A tyrosine on a helix of the UPF0297 protein Cphy_2298, from Lachnoclostridium phytofermentans, marks the site targeted here. In the starting antibody Fv, a leucine, a proline and a lysine from CDR-H3 all gather around it. Every contact and effect described below comes from structures predicted and assessed at the interface by computation, and none has been measured.

Target sequence: MQEINNTQYFRVQKQPEIVVKDVIDIVYLALTEKGYNPVNQIVGYIMSGDPTYITNHRNARSLIMKVERDEILEELMHYYIDNHLKRR

Starting Fv: VH: QITLKESGPTLVKPTQTLTLTCSFSGFSLSDDGIAVGWIRQPPGKALEWLALILDNGSASHTTSLKTRLTISKDTSKNQVVLTMTNMDPVDTATYYCARIELSAFSPSKIPKIWGQGTTVTVSS VL: ELVLTQPPSVSAAPGQKVTISCSGSSSNSGRLVASWYQQLPGTAPKLLIYDNNKRASGIPDRFSGSKSGTSATLGITGLQTGDEADYYCGTYDVLGQASVFGGGTELTVL

Modelled complex:
């Protein structure tokens, strides 16, 4: 009886994952190049789920839609806590 | 120059379906940060937002009317169509389409350029 | 639910200054981002002010906007008889994905 552990272990491992930080970096660059305020646009997207807040430039709209909005919030909160609350 | 013009029937009987077309020029729905939407105004009353549509076909509708409203687009014709079912005399209003722009300075969408409007009377 | 409240009417003489207020419900936050529209009799609304204090293209600088907390104000100086119109404030409800408009203010120039 070994099929459960071996099969699930293979299926869980080794999938490339989109790095949320890299998505935010590309989206920030795209918004800045198009003359948008990146904070306002990213906040508008997170709050509403409306992808028109994110420019099509550099394929940023499609890219940000590949991550969940709560994953974006979690990344930002981890960064804020780690760099401004814990390490002070 | 950017223009929008509403067209459709000016008289509709109760229970009928209203179909209005917004024909626009000088821009495309595919332009970044652009939507087209509909706002109405009953005689002597305030403006009421109805719906908007994006280039990718995503739409939003005012909650109170969402079961009665459908908005669609034909990007190649520069047209947006509003359909409203089960018309009632209280729906008598001037209907405007507008070019809605995403603000660069806030998370706002702003109906910046409006059509002339078309007046629809729903007679009993 | 966000509601914008405007006075139903204001009046002033030619050459004077008038202000029109727009108050949002204060139960949520002070993040009101206001726009202002002029509607001359029998015409479509025209955008005057967006993002609280930015004038739309072609709008003279005697029209101004400001915001304090959940309240916005449209100012009109050097009143002219052609300014006689209805004035609406508006904002975009990001969570609701919808514009919200005030009830309108009728400006009479005496």
């Amino acid at each position: 009886m070994q099929e459960i552990n071996n099969t699930q272990y293979f299926r869980v491992q080794k999938q490339p994952e989109i790095v949320v930080k890299d998505v935010i970096d590309i989206v920030y660059l795209a918004l800045t190049e198009k003359g948008y305020n990146p904070v306002n646009q990213i906040v508008g997207y997170i709050m509403s789920g409306d992808p028109t807040y994110i420019t099509n430039h550099r394929n940023a709209r499609s890219l940000i839609m590949k991550v969940e909005r709560d994953e974006i919030l979690e990344e930002l909160m981890h960064y804020y806590i780690d760099n401004h609350l814990k390490r002070r | 120059q950017i223009t929008l013009k509403e067209s459709g029937p000016t008289l509709v009987k109760p229970t009928q379906t209203l179909t209005l077309t917004c024909s626009f020029s000088g821009f495309s729905l595919s332009d970044d940060g652009i939507a087209v939407g509909w706002i109405r105004q009953p005689p002597g009353k305030a403006l009421e937002w109805l719906a908007l549509i994006l280039d990718n076909g995503s739409a939003s509708h005012t909650t109170s009317l969402k079961t009665r409203l459908t908005i669609s687009k034909d990007t190649s014709k520069n047209q947006v169509v509003l359909t409203m079912t089960n018309m009632d005399p209280v729906d008598t209003a001037t209907y405007y389409c507008a070019r809605i722009e995403l603000s660069a300075f806030s998370p706002s969408k702003i109906p910046k350029i409006w059509g002339q409007g078309t007046t629809v009377t729903v007679s009993s | 639910e966000l509601v914008l409240t405007q006075p139903p009417s204001v009046s002033a003489a030619p050459g004077q200054k008038v202000t029109i207020s727009c108050s949002g419900s204060s139960s949520n936050s002070g993040r009101l981002v206001a726009s202002w529209y002029q509607q001359l009799p029998g015409t479509a609304p025209k955008l005057l002010i967006y993002d609280n204090n930015k004038r739309a293209s072609g709008i003279p600088d005697r029209f101004s906007g400001s915001k304090s907390g959940t309240s916005a104000t449209l100012g009109i100086t050097g009143l002219q008889t052609g300014d006689e119109a209805d004035y609406y404030c508006g904002t975009y409800d990001v969570l609701g994905q919808a514009s919200v408009f005030g009830g309108g203010t009728e400006l009479t120039v005496l």

Numbering runs sequentially along each chain. Antibody residues are labelled heavy or light. Each mutant is built on the template, the best design up to that point, and is compared with it.

## Mutant 1: heavy 105 and light 94

Heavy Phe105→Thr / light Val94→His is predicted to diminish binding, so the starting design remains the template. There, heavy Phe105 in CDR-H3 hydrogen-bonds through its backbone to target Asn40, and light Val94 in CDR-L3 rests against target Gly44. The mutant cannot be placed reliably on the target. A larger, polar histidine may fit poorly against the helix at that glycine, but the two effects cannot be separated.

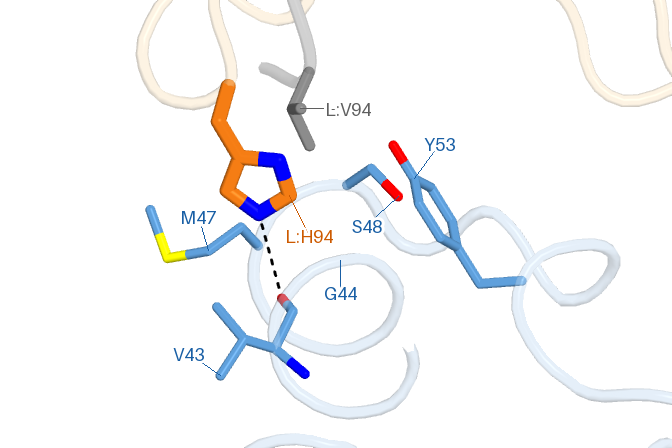
Light Val94→His, with the old side chain in gray, the new one in orange, and target residues including Gly44, Met47 and Tyr53 in blue. These views use one predicted model apiece and draw its polar contacts as dashes; the text follows the consensus of the predictions, so the two can differ.

## Mutant 2: heavy 104 and light 95

Heavy Ala104→Thr / light Leu95→Met leaves predicted affinity essentially unchanged, and neither substitution is kept. Like alanine, the threonine lies against target Tyr36 and shares a main-chain hydrogen bond with target Asn37, and it also reaches target Gly35. The methionine takes over leucine's hydrophobic contact with target Met47. Elsewhere, heavy Asp32 gains a hydrogen bond to target Tyr36, while target Tyr53 trades contact with heavy Lys109 for contact with light Val94.

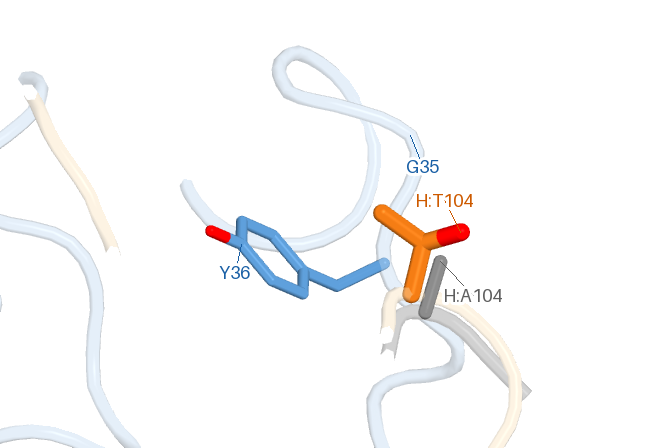
Heavy Ala104→Thr with target Gly35 and Tyr36.

## Mutant 3: heavy 107

Heavy Pro107→Met is a slightly better predicted binder and becomes the template. Proline at this CDR-H3 position sits against target Asn40 and Tyr53. Methionine gives up the packing against the tyrosine, keeps the backbone hydrogen bond to it, and stretches across target Asn40, Val43 and Gly44. Its flexible, nonpolar side chain probably follows this helix face more closely.

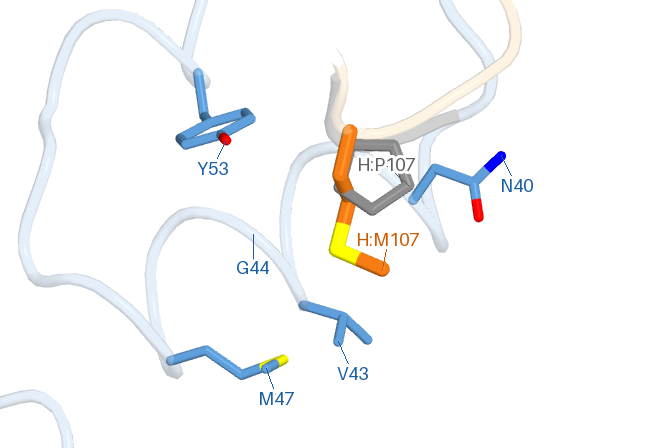
Heavy Pro107→Met with target Asn40, Val43, Gly44 and Tyr53.

## Mutant 4: heavy 109

With heavy Lys109→Ile, predicted affinity decreases sharply, and lysine stays. This CDR-H3 lysine forms a salt bridge with target Asp50, hydrogen-bonds to target Thr52 and lies against target Tyr53. The mutant has no dependable pose. Isoleucine is short, branched and uncharged, so the likely cause is that it can replace neither polar interaction.

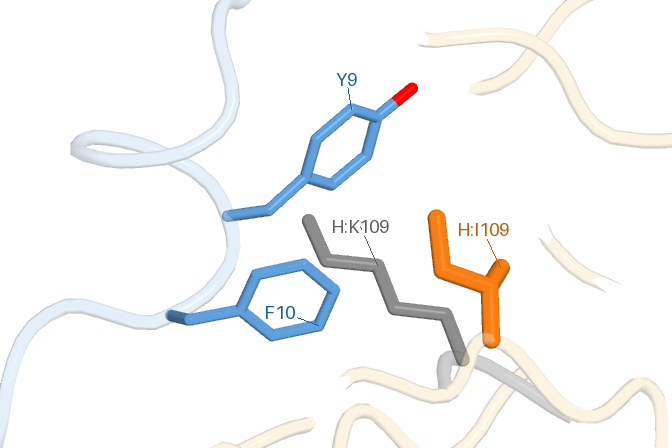
Heavy Lys109→Ile with target Tyr9 and Phe10, the template overlaid on the mutant's pose.

## Mutant 5: heavy 107

Heavy Met107→Arg is probably a poorer predicted binder, and the template keeps methionine. Arginine retains the contacts with target Asn40, Val43 and Tyr53 and adds a hydrogen bond to the asparagine. However, it no longer touches target Gly44, and light Gln97 loses a hydrogen bond to the backbone of target Ser48. The extra bond may not repay the cost of bringing a charge onto a partly nonpolar patch.

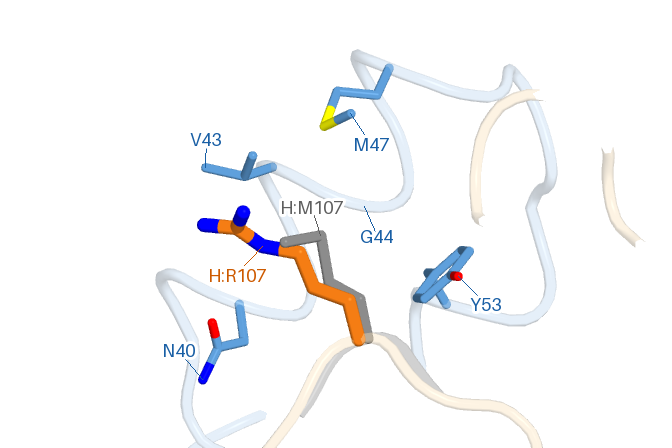
Heavy Met107→Arg with target Asn40, Val43, Gly44 and Tyr53.

## Mutant 6: heavy 106 and light 97

Heavy Ser106→Thr / light Gln97→Arg is predicted to boost binding slightly, and both substitutions carry forward. The CDR-H3 serine only grazes target Asn40 and Gln41, whereas the threonine's backbone hydrogen-bonds to the latter. In CDR-L3, arginine preserves glutamine's bond to the backbone of target Ser48, adds one to that of target Gly49, and leans on target Asp50. A long, positive hydrogen-bond donor plausibly suits this acidic loop, although either substitution could account for the gain.

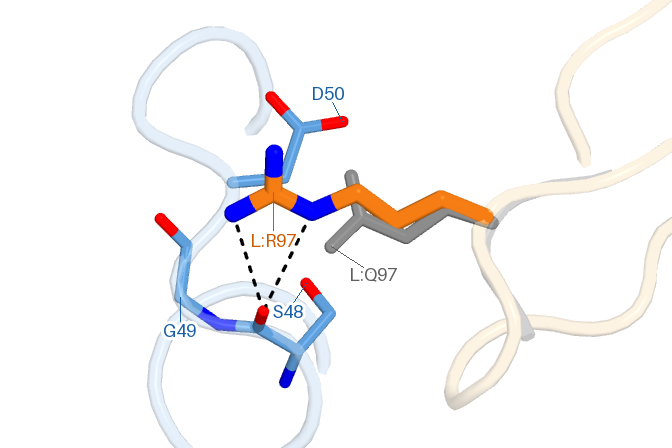
Light Gln97→Arg with target Ser48, Gly49 and Asp50.

## Mutant 7: heavy 56 and 107

Heavy Asn56→Val / heavy Met107→Tyr is predicted to bind worse and is set aside. In CDR-H2, valine settles against target Pro51, which the asparagine only brushes. The new tyrosine keeps methionine's contacts except the one with target Gly44. Elsewhere, heavy Leu54 leaves target Thr52, and hydrogen bonds disappear between heavy Asp32 and target Asn56 and between heavy Ser103 and target Gln41. A rigid ring may displace the neighbouring loops, but the valine could also be responsible.

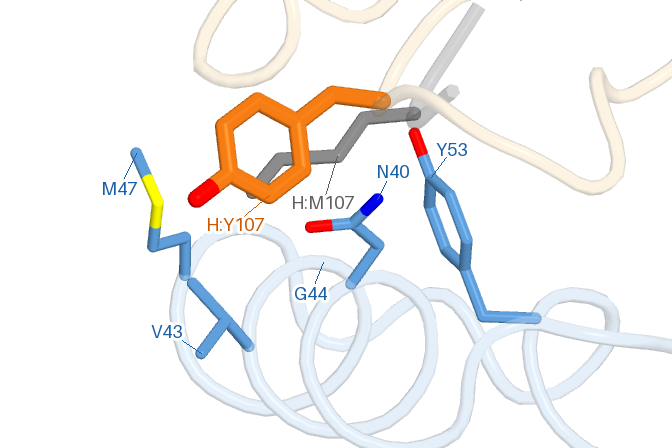
Heavy Met107→Tyr with target Asn40, Val43, Gly44 and Tyr53.

## Mutant 8: heavy 32

Heavy Asp32→Ile is predicted to diminish binding greatly, leaving the template as it is. This CDR-H1 aspartate hydrogen-bonds to target Tyr36, Thr55 and the backbone of target Asn56. It also nestles against the threonine and forms a salt bridge with target Arg61. An isoleucine side chain can make none of these polar links, which may be why no trustworthy pose emerges.

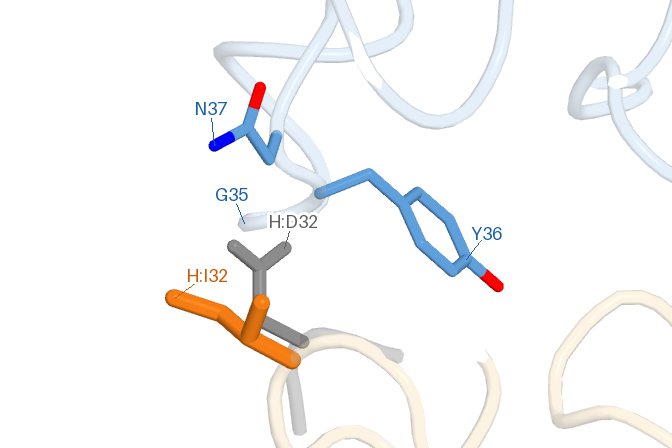
Heavy Asp32→Ile with target Gly35, Tyr36 and Asn37, the template overlaid on the mutant's pose.

## Mutant 9: heavy 32

Heavy Asp32→His is a far poorer predicted binder and is dropped. Its placement is too uncertain to show what becomes of the aspartate's network. Histidine can form hydrogen bonds, so polarity alone seems insufficient here. Its bulky, mostly neutral ring is a poor stand-in for a carboxylate that accepts bonds from several directions.

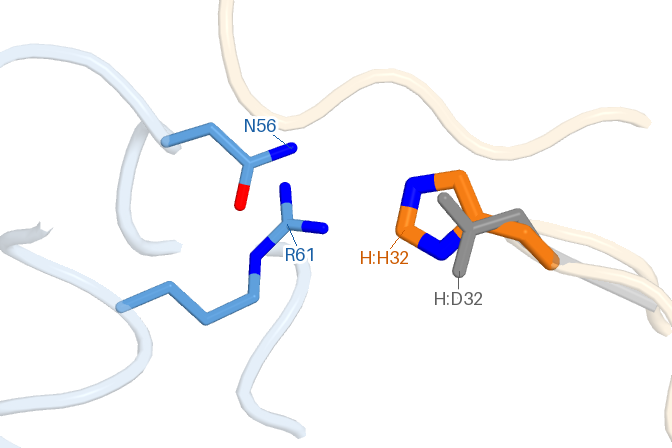
Heavy Asp32→His with target Asn56 and Arg61, the template overlaid on the mutant's pose.

## Mutant 10: heavy 32 and light 97

Predicted affinity decreases steeply with heavy Asp32→Ser / light Arg97→Thr, and neither is adopted. There is no reliable pose to inspect. Both substitutions remove a charge and shorten a side chain, so serine probably cannot span target Tyr36, Thr55 and Asn56, and threonine may fall short of target Ser48 and Gly49. The result agrees with the earlier losses at heavy 32, though each substitution's share is unknown.

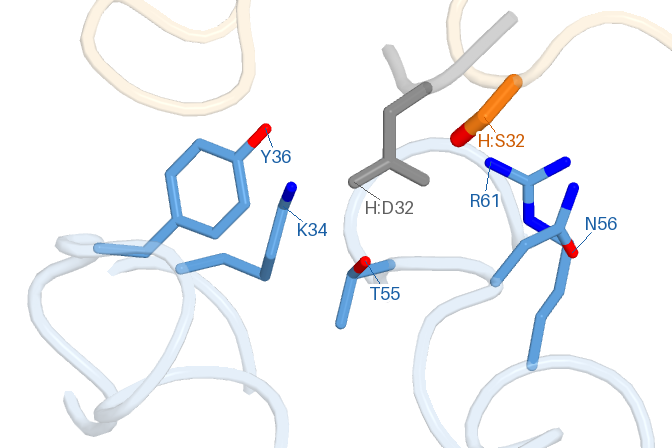
Heavy Asp32→Ser with target Tyr36, Thr55, Asn56 and Arg61.

## Mutant 11: light 94

Light Val94→Ile is predicted to bind worse, so valine remains. In the current template, valine touches target Met47, and isoleucine does the same. Heavy Asp32, Leu54 and Asp55 gain contacts, but the backbones of heavy Ser103 and Thr106 lose their hydrogen bonds to target Gln41. The extra carbon may nudge the whole Fv enough to loosen CDR-H3.

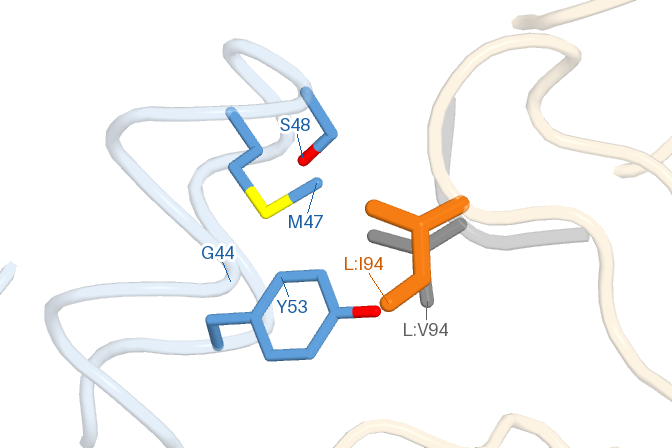
Light Val94→Ile with target Gly44, Met47, Ser48 and Tyr53.

## Mutant 12: heavy 104

Heavy Ala104→Pro is a poorer predicted binder and is not retained. Proline keeps alanine's contact with target Tyr36 and its main-chain bond with target Asn37, so local contacts do not explain the loss. Farther away, heavy Asp32 loses its packing against target Thr55, its bond to target Asn56 and its salt bridge with target Arg61. New contacts with target Lys34, Tyr36 and Asn56 apparently fail to compensate. Proline's constrained backbone may alter how the heavy chain sits.

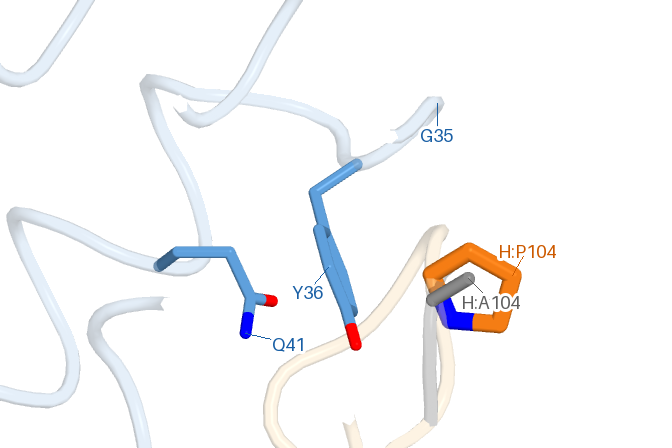
Heavy Ala104→Pro with target Gly35, Tyr36 and Gln41.

## Mutant 13: heavy 103 and light 94

Heavy Ser103→Tyr / light Val94→Ser is predicted to bind much worse, and the template stands. Before the change, the CDR-H3 serine's backbone bonds to target Gln41 and the valine meets target Met47. Afterwards the pose is unresolved. Tyrosine could crowd the loop, and the new serine offers less hydrophobic surface than valine, but neither explanation is tested alone.

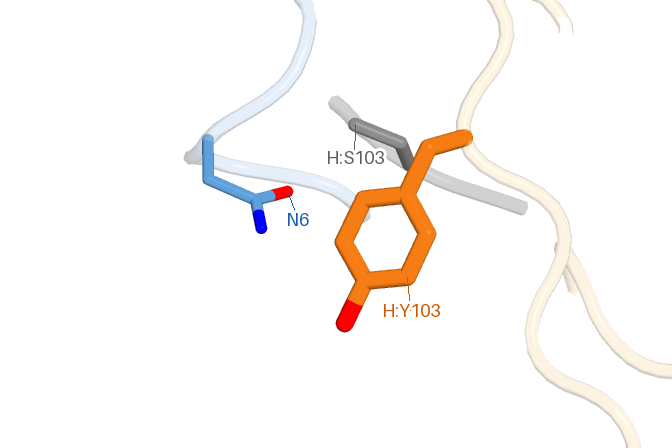
Heavy Ser103→Tyr with target Asn6, the template overlaid on the mutant's pose.

## Mutant 14: heavy 32 and light 95

Heavy Asp32→Glu / light Leu95→Pro is predicted to boost binding greatly and becomes the template. Glutamate keeps the hydrogen bonds to target Tyr36, Thr55 and Asn56 but not the salt bridge to target Arg61, which suggests that the carboxylate matters mainly as a hydrogen-bond acceptor. Proline, like leucine, contacts target Met47. Heavy Asp55 and Asn56 replace heavy Leu54 against target Thr52, light Val94 regains target Gly44, and heavy Thr106 loses its bond to target Gln41. Glutamate's longer reach, a stiffer CDR-L3 or both may seat the Fv better.

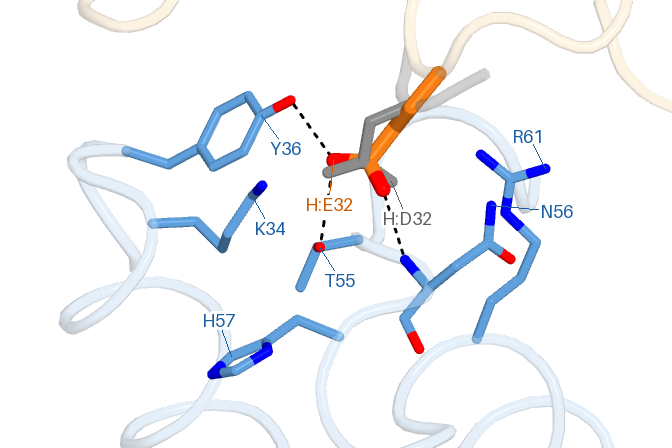
Heavy Asp32→Glu with target Tyr36, Thr55, Asn56 and Arg61.

## Mutant 15: heavy 105

With heavy Phe105→Asp, predicted affinity increases slightly, and the substitution is kept. Both residues bond to target Asn40 through their backbone, so the phenyl ring appears dispensable. Heavy Leu102 newly touches target Gln41. A small adjustment of CDR-H3 may explain the gain, since the aspartate's own contacts do not.

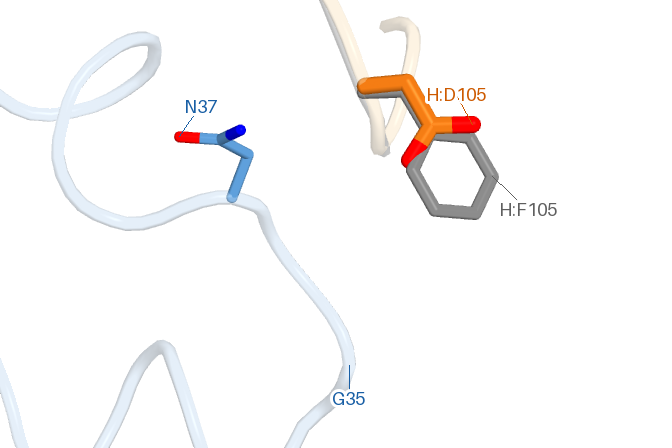
Heavy Phe105→Asp with target Gly35 and Asn37.

## What the predictions favor

Mutant 15 is the best design overall and a far better predicted binder than the start. It carries heavy Asp32→Glu / Phe105→Asp / Ser106→Thr / Pro107→Met and light Leu95→Pro / Gln97→Arg, and its interface is modelled with confidence.

Final Fv: VH: QITLKESGPTLVKPTQTLTLTCSFSGFSLSDEGIAVGWIRQPPGKALEWLALILDNGSASHTTSLKTRLTISKDTSKNQVVLTMTNMDPVDTATYYCARIELSADTMSKIPKIWGQGTTVTVSS VL: ELVLTQPPSVSAAPGQKVTISCSGSSSNSGRLVASWYQQLPGTAPKLLIYDNNKRASGIPDRFSGSKSGTSATLGITGLQTGDEADYYCGTYDVPGRASVFGGGTELTVL

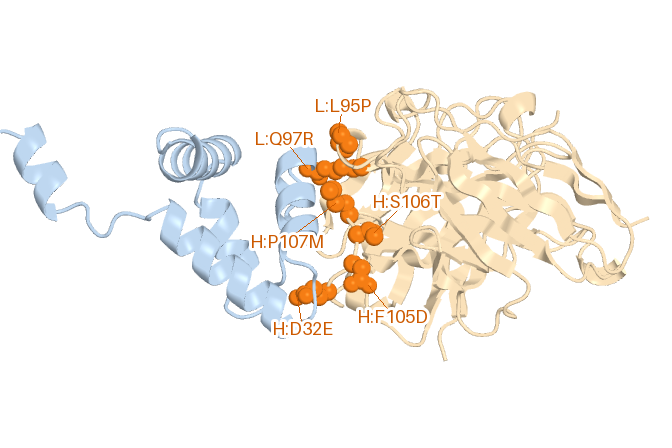
The whole final complex, with the target in pale blue, the Fv in pale orange and side chains that differ from the start as orange spheres.

The predictions favor two charged anchors. One is a carboxylate at heavy 32 facing target Tyr36, Thr55 and Asn56, best as glutamate alongside light Pro95. The other is heavy Lys109, which engages target Asp50, Thr52 and Tyr53. In the final model, heavy Asp55 pairs with target Arg61, and light Arg97 donates hydrogen bonds to the backbone of target Ser48 and Gly49.

Against the target helix from Asn40 to Met47, the preferred side chains are nonpolar and closely sized: flexible methionine at heavy 107, valine at light 94 and proline at light 95. Heavy Leu102 covers target Tyr36, Gln41 and Tyr53. Heavy 103 to 105 hold on through their backbone, and small residues serve well there.

The changes to avoid are removing either anchor's charge, putting proline at heavy 104, enlarging light Val94 and, probably, putting arginine at heavy 107. Tyrosine at heavy 103 or 107 is also suspect, although each appears only alongside another substitution.